The target is a glycosyltransferase from Vibrio, or possibly one domain of it.

Target sequence: RFEGLPMAALEAMARGVVVISLKVGRLPDIIQTGNNGFIADDVPALALNLQHWMAMEKSQQERIRENARQTIVEQFSTESVIPVLLTQ

Starting minibinder sequence: MSEEEAFKEVKKIVDKIAEESDFDFDEINFVIIVIPSDGKPVAIEVSVKRVFEGGKRRYRYVLRFI

Predicted complex (target, then binder):
């Protein structure tokens, strides 16, 4: 079901939690692999993305976490939209 | 069940990575999204902690459906 999954990904990104995902719905429009999360075509590629994420230097991990958070801020109004997303 | 299938798939992925690699973190979390055979995506939040038990490094993880 589409509704719960896009919200789960958006809520995670807003919390600075990196999303590692297959291509689901409009997530490829929001997540750019290696920048603010990771998108893969299949399970083997997903596993490689996860291994890469887990092996990154802590400074790079923090950069990706912040990029995820900023993606939500930039694509949604900071004052009204993000609180509504988080309560949904 | 798609949730059970997703859980098993994610656990298999994480187990293999932990077995084959040595990481430099005390704790890491992420959300992983997979698609079971029924085509309905499942999101799982994963927390992985590095622990030392009996002088041996181990990785413990908790998986939660979201």
């Amino acid at each position: 079901r589409f509704e719960g999954l896009p919200m789960a990904a958006l809520e995670a990104m807003a919390r600075g939690v990196v999303v590692i995902s297959l291509k689901v719905g409009r997530l490829p429009d929001i997540i750019q692999t290696g920048n603010n999360g990771f998108i893969a075509d299949d399970v083997p590629a997903l596993a490689l993305n996860l291994q890469h994420w887990m092996a990154m230097e802590k400074s790079q991990q923090e950069r990706i976490r912040e990029n995820a958070r900023q993606t939500i801020v930039e694509q949604f109004s900071t004052e009204s939209v993000i609180p509504v997303l988080l309560t949904q | 069940m798609s949730e059970e299938e997703a859980f098993k798939e994610v656990k298999k992925i994480v187990d293999k990575i932990a077995e084959e690699s040595d990481f430099d973190f005390d704790e890491i979390n992420f959300v992983i999204i997979v698609i079971p055979s029924d085509g309905k995506p499942v999101a799982i939040e994963v927390s992985v902690k590095r622990v030392f038990e009996g002088g041996k490094r181990r990785y413990r993880y908790v998986l939660r459906f979201i």

All structures and binding effects described here came from computation, not from measurement.

## Mutant 1: strands 1 and 2

Against the target, the variant with N29->L, F30->Y, P41->Q and A43->D was predicted to perform far worse than the starting design, which remained the template, the design being built on. The mutant could not be placed reliably on the target. Binder F30 had rested against target I20, L50 and W53, so tyrosine may have pushed a hydroxyl into a greasy site, although the other substitutions could also have been responsible.

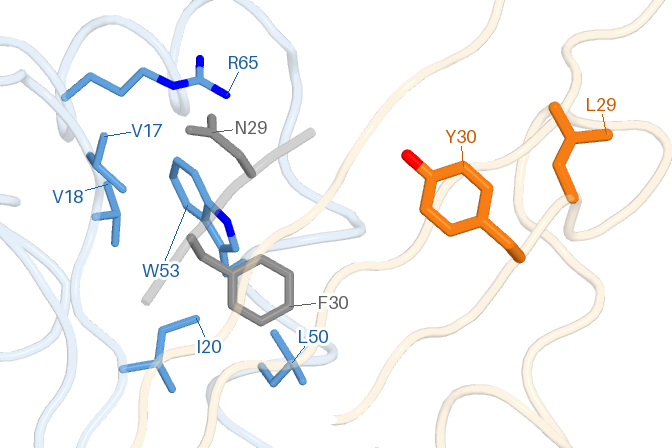
F30->Y and N29->L overlaid on the template's pose near target V17, I20, L50 and W53, with old side chains gray, new ones orange and target residues blue. Here and below, any dashes link polar atoms that lie close in one sampled model; the description keeps to bonds found in a majority of the models.

## Mutant 2: the loop and strand 1

The substitutions S21->T, F25->M, I33->L and I35->V were together predicted to be strongly affinity-reducing. No dependable binding mode emerged. In the template, binder I33 formed backbone hydrogen bonds with target I20 and L22, pairing strand 1 with a target strand. Beta-branched residues such as isoleucine favor strands, so leucine may have supported that pairing less well.

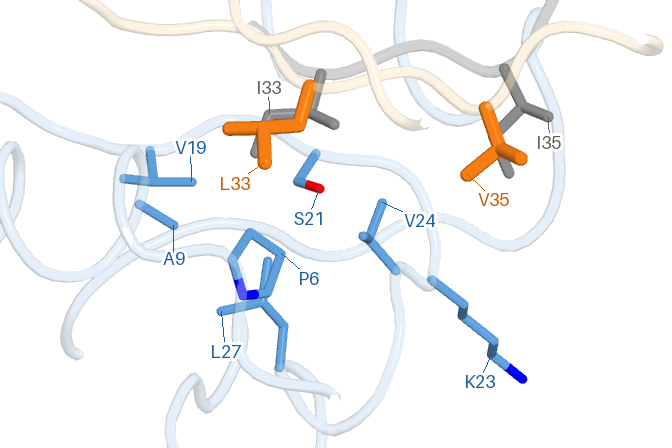
I33->L and I35->V beside target V19, S21, K23 and V24.

## Mutant 3: positions 23, 24 and 28

The likely effect of F23->Y, D24->P and I28->L was stronger binding, as modelled. Binder Y23 kept the contacts with target M54 and A55, and L28 kept those with W53 and M54. Where D24 had only grazed target K58, P24 lay against A55, and its ring may have stiffened the loop.

On the binder's helix, I13 reached target V43, I17 reached target A47, and E20 replaced S21 as the hydrogen-bond partner of target Q51. No single substitution could be credited, and all three entered the new template.

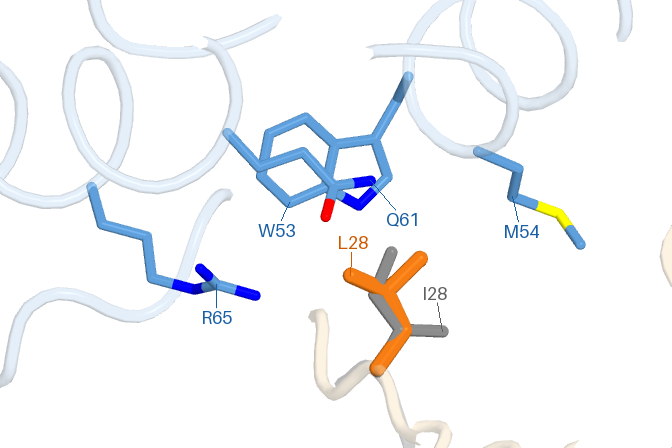
I28->L beside target W53, M54, Q61 and R65.

## Mutant 4: positions 13, 23, 24 and 28

The variant carrying I13->V, Y23->M, P24->E and L28->F performed far worse than the template in the predictions. Its position on the target was uncertain. Valine shortened a side chain that had met target V43 and A47, while glutamate replaced the proline lying on target A55. Either could have loosened the hold on the target's helix.

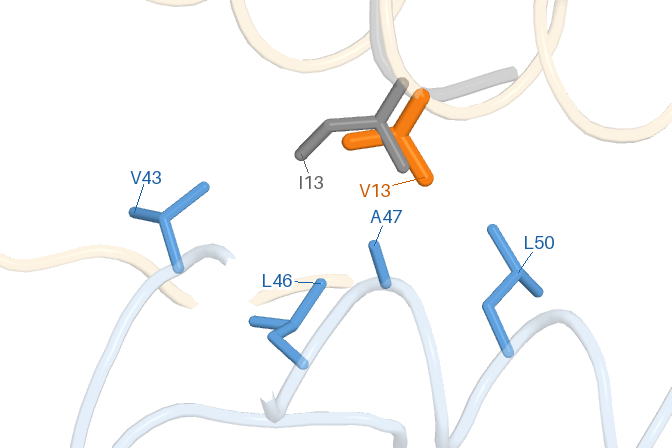
I13->V near target V43, L46, A47 and L50.

## Mutant 5: the helix and strand 1

The set E9->W, I17->Q, F30->M and V31->L was computed to be strongly affinity-reducing. Binder W9 spread from target V43 onto L46, A47 and L50, and L31 added target A8 and V19. However, Q17 gave up target A47, L50 and Q51, M30 lost target W53, and binder E20 lost its hydrogen bond. The added contacts apparently could not compensate for disturbing the existing hydrophobic fit.

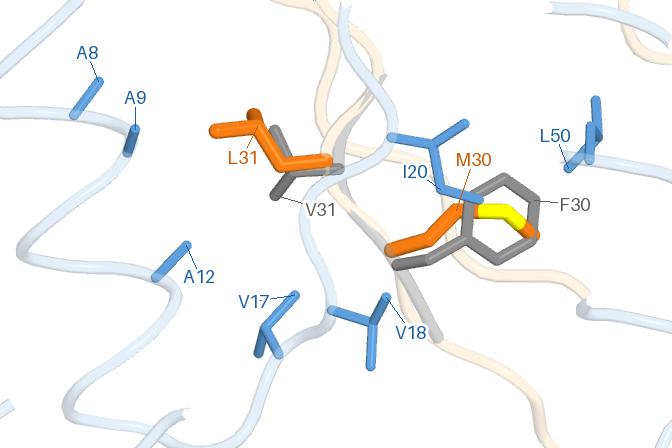
V31->L and F30->M among target A8, A12, I20 and L50.

## Mutant 6: the loop and strands 1 and 2

The expected effect of P24->H, F25->Y, I35->V and P41->D was much weaker binding. Each position lost packing: H24 left target A55, Y25 left target M54, V35 no longer reached target L22, and D41 only brushed target V24. Smaller or more polar side chains probably covered these nonpolar surfaces less well.

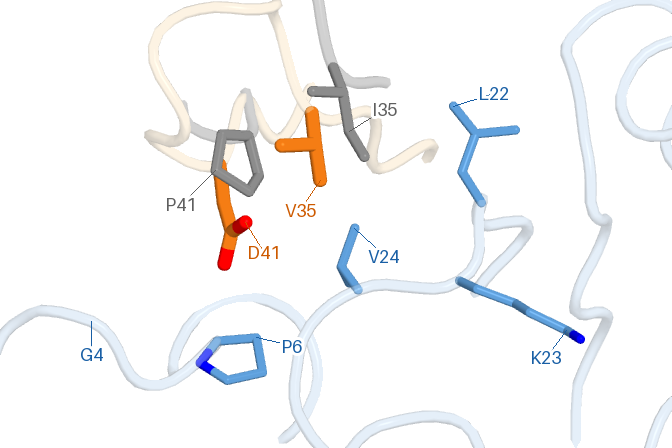
I35->V and P41->D near target P6, L22, K23 and V24.

## Mutant 7: positions 17, 29 and 56

Against the target, the I17->V, N29->D and K56->E variant was predicted to fare far worse than the template. It yielded no trustworthy complex. Binder I17 had contacted target A47, L50, Q51 and M54, whereas K56 had no lasting partner. N29 had skimmed target V17 and W53, and a charged aspartate beside those nonpolar residues may have been costly.

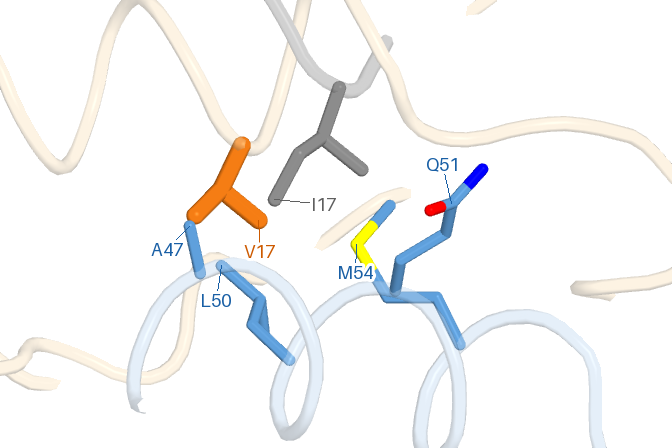
I17->V overlaid on the template's pose, with target A47, L50, Q51 and M54.

## Mutant 8: positions 17, 25, 29 and 33

Together, I17->F, F25->Y, N29->L and I33->V were predicted to be sharply affinity-reducing. Despite its size, binder F17 retained only target M54. V33 preserved the strand pairing but lost target A9 and V19. Y25 traded target M54 for packing and a backbone hydrogen bond at target K58, and L29 settled on target V17, but these gains seem to have been outweighed.

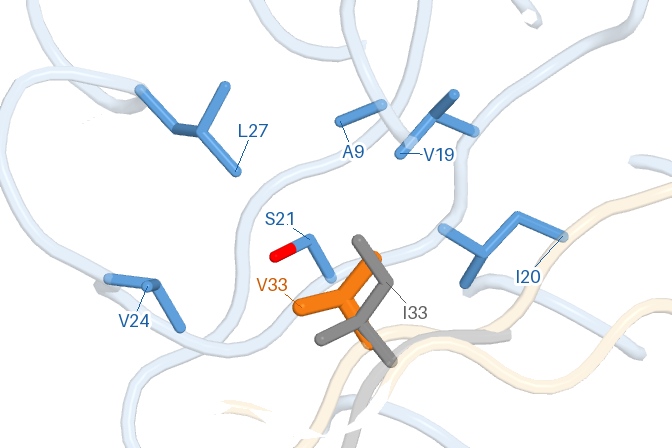
I33->V near target A9, V19, I20 and S21.

## Mutant 9: positions 14, 23 and 35

With V14->I, Y23->V and I35->F, binding was expected to become much weaker. Binder position 14 stayed marginally in touch with target L50. V23 lost target M54 and A55, probably for lack of reach, and F35 moved from target L22 and V24 to V43. The hydrogen bond from binder E20 to target Q51 also disappeared.

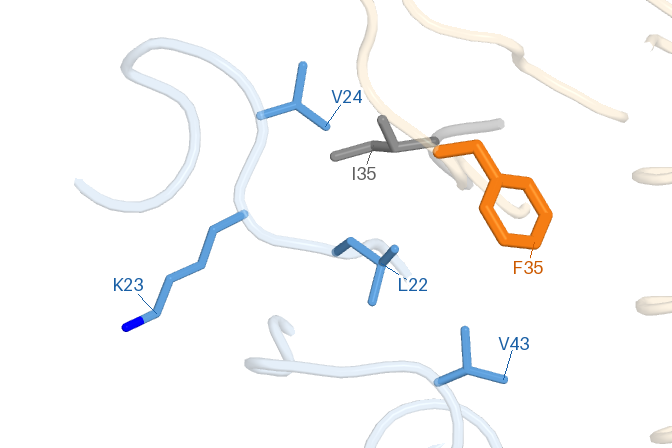
I35->F with target L22, K23, V24 and V43.

## Mutant 10: positions 29, 33 and 43

The N29->T, I33->R and A43->S variant performed far below the template in the modelling. No reliable arrangement of the two chains was found. Binder N29 and A43 had been peripheral, but I33 had nestled against target A9, V19 and S21. A long, charged arginine plausibly suited that small, largely nonpolar site poorly.

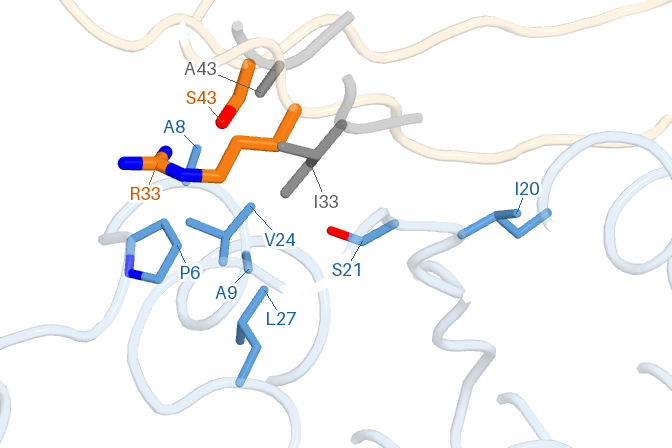
I33->R and A43->S overlaid on the template's pose, near target A8, A9, I20 and S21.

## Mutant 11: positions 25, 26, 33 and 35

The prediction for F25->Y, D26->E, I33->K and I35->A was strongly affinity-reducing. The bound position was too uncertain to assign new contacts. Binder D26 had formed a salt bridge with target K58, which glutamate could in principle preserve. Likelier liabilities were the charge at position 33 and an alanine too short to cover target L22 and V24.

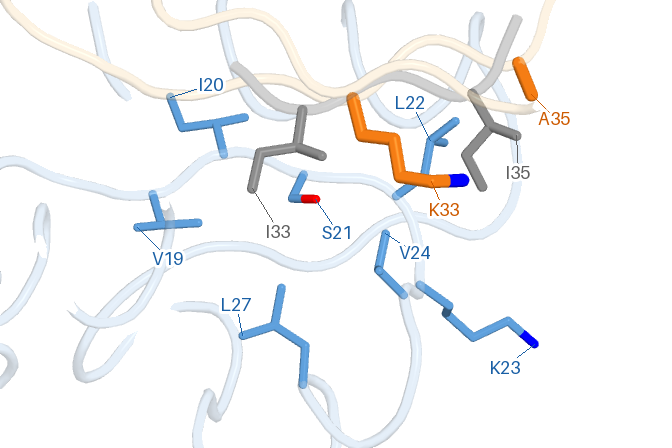
I33->K and I35->A along target V19, S21, L22 and V24.

## Mutant 12: positions 9, 35, 57 and 65

The computed effect of E9->Q, I35->P, R57->K and F65->L was weaker binding. Binder Q9 still met target V43, P35 still met target L22 and V24, and positions 57 and 65 stayed off the interface. Binder I33 and V34 even gained interactions, so the contacts did not explain the decline.

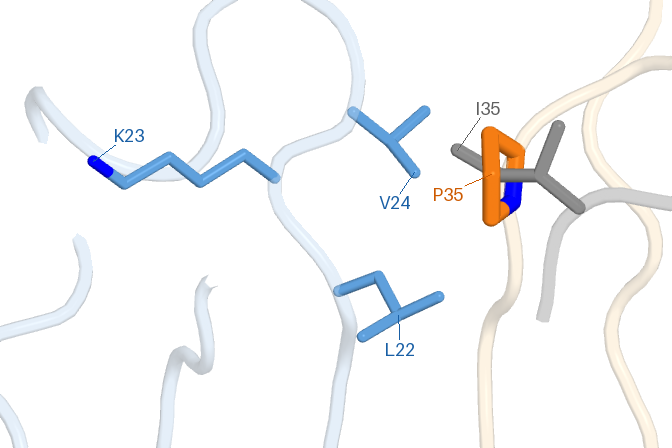
I35->P beside target L22, K23 and V24.

## Mutant 13: positions 24, 29 and 33

Against the target, the P24->L, N29->V and I33->S variant was predicted to do far worse than the template. It had no well-defined binding mode. Serine removed most of the hydrocarbon that had faced target A9 and V19, and losing proline may have relaxed the loop beside target A55.

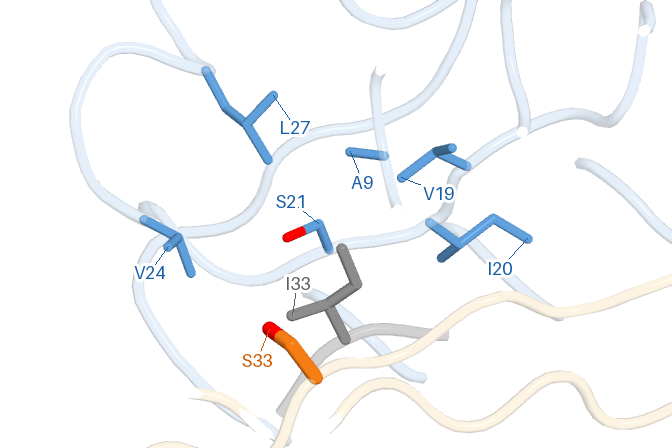
I33->S overlaid on the template's pose, near target A9, V19, I20 and S21.

## Mutant 14: positions 9, 14, 23 and 28

The combination of E9->Y, V14->G, Y23->A and L28->M was modelled as strongly affinity-reducing. Binder M28 kept target W53 and M54, and Y9 exchanged target V43 for A47. A23 lost target M54 and A55, while binder I17 slipped off target A47 and Q51. Glycine may also have destabilized the binder's helix.

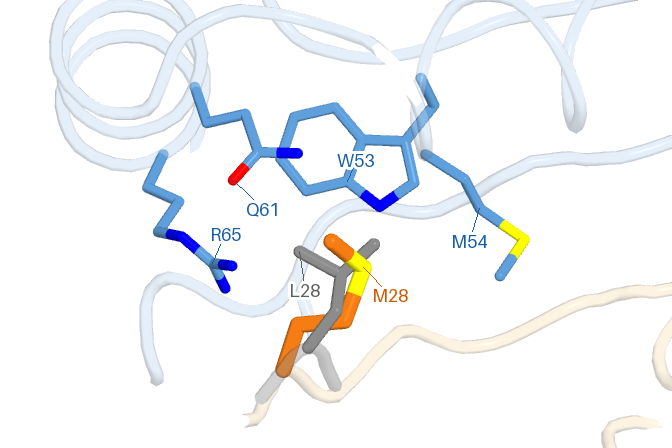
L28->M beside target W53, M54, Q61 and R65.

## Mutant 15: positions 9, 17, 40 and 66

The predicted effect of E9->Q, I17->V, K40->E and I66->L was stronger binding, and this mutant became the template. Binder V17 held target A47, L50 and Q51 but released M54, while binder I13 gained target L46. Q9 eased away from target V43, L66 stayed on target A8, and E40 had no steady partner.

The smaller valine may have let the helix seat better, although its contribution was not isolated. I17->V had also appeared in mutant 7, which suggests that the loss there depended on the accompanying substitutions.

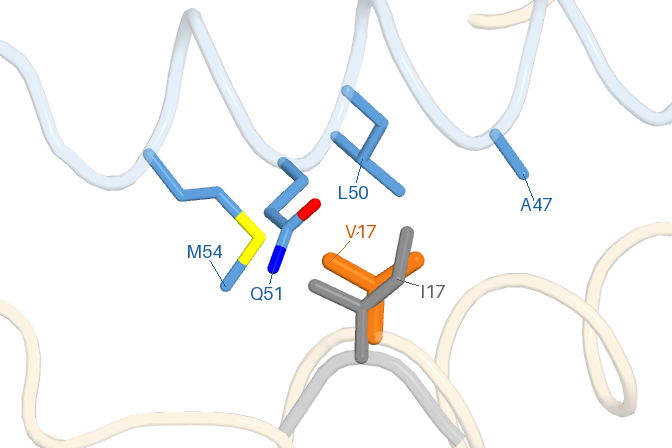
I17->V facing target A47, L50, Q51 and M54.

## Mutant 16: positions 15, 35, 36 and 61

The variant with D15->E, I35->K, P36->L and Y61->P was predicted to outperform the template, and replaced it. Of the substituted residues, only K35 touched the target. It gave up target L22, kept V24 and hydrogen-bonded to the backbone of K23. Lysine can serve both roles, since it has a hydrocarbon stem and a hydrogen-donating tip.

Binder V34 picked up target L22, F30 gained target M54, and P41 gained target P6. The other substitutions may have contributed by adjusting the binder's fold.

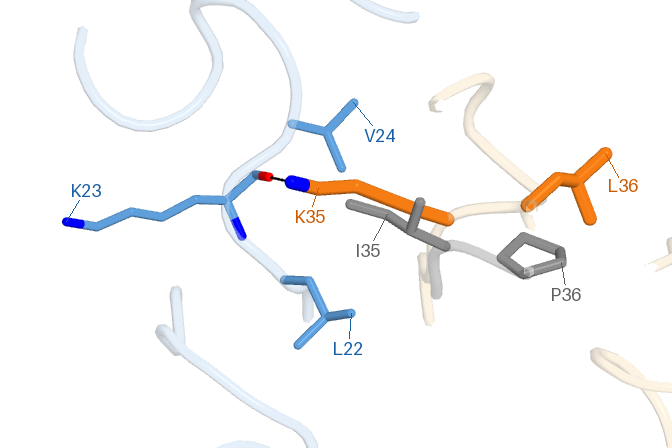
I35->K and P36->L beside target L22, K23 and V24.

## Mutant 17: along strand 1

The substitutions L28->I, N29->R, V34->P and K35->F were computed to be affinity-reducing. Binder I28 kept target W53 and M54, and R29 remained peripheral. P34 largely withdrew from target L22, while F35 only grazed target V24 and lost the bond to K23, which a phenyl ring cannot make. Proline, lacking a backbone NH, may also have strained the strand.

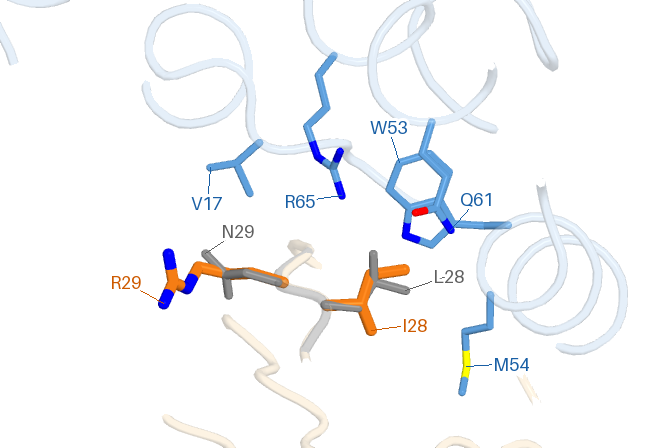
L28->I and N29->R near target V17, W53 and M54.

## Mutant 18: positions 13, 25, 34 and 35

After I13->F, F25->L, V34->L and K35->R, binding was expected to be much weaker. Binder F13 traded target V43 and L46 for L50, and L25 lost target M54. L34 added target L46, while R35 kept the bond to target K23 but left V24. Binder Y23 and P24 both lost target A55, suggesting that helix and loop had shifted together.

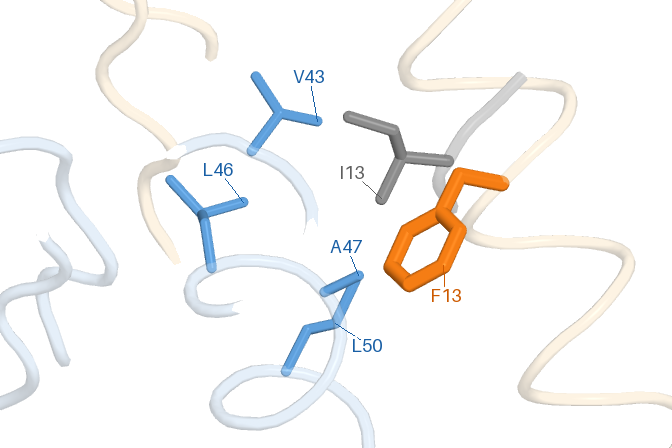
I13->F facing target V43, L46, A47 and L50.

## Mutant 19: positions 20, 23, 29 and 35

Against the target, the E20->D, Y23->L, N29->S and K35->F variant was predicted to perform far worse than the template. Binder D20 lost the hydrogen bond to target Q51, probably because aspartate is shorter. L23 kept target M54 but not A55, and S29 remained marginal. F35 lay across target L22, K23 and V24, without lysine's hydrogen bond.

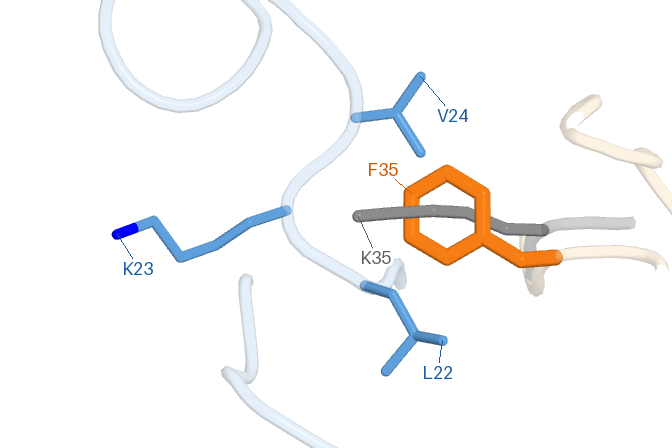
K35->F beside target L22, K23 and V24.

## What the predictions favored

The best design was mutant 16, predicted to bind far better than the start, with a confidently modelled interface. It accumulated the substitutions of mutants 3, 15 and 16.

Final sequence: MSEEEAFKQVKKIVEKVAEESDYPFDELNFVIIVKLSDGEPVAIEVSVKRVFEGGKRRYRPVLRFL

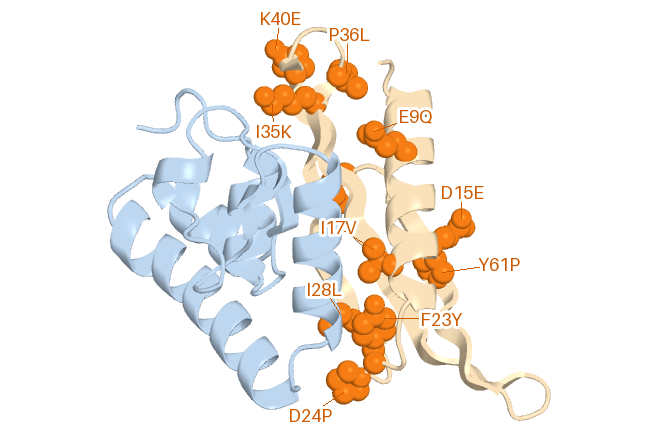
The whole final complex, with the target pale blue, the binder pale orange and side chains that differ from the start as orange spheres.

Every mutant combined several substitutions, so preferences at single positions are inferences. The predictions favored a binder strand paired with the target's strand, with binder V31 and I33 bonding to the backbone of target V18, I20 and L22. Isoleucine was preferred at 33, where every mutant with a replacement fared far worse. Hydrophobic L28, F30, I32 and V34 covered target I20, L22, L46, L50, W53 and M54. At binder position 35, lysine combined packing on target V24 with a hydrogen bond to the K23 backbone.

Along the target's helix, the predictions favored branched aliphatic binder residues, isoleucine at 13 and valine or isoleucine at 17, with glutamate at 20 to reach target Q51. In the binder's loop, they favored an aromatic ring at 23, proline at 24 and phenylalanine at 25, covering target M54 and A55. Binder P41 and L66 added packing on target P6, V24 and A8, and binder E45, never varied, formed a salt bridge with target R15.

The predictions argued against charged or small polar residues at binder position 33, aromatic bulk at 13 or 17, and non-aromatic residues at 23. They also discouraged replacing F25 or F30, and adding new contacts at the expense of the established hydrophobic fit.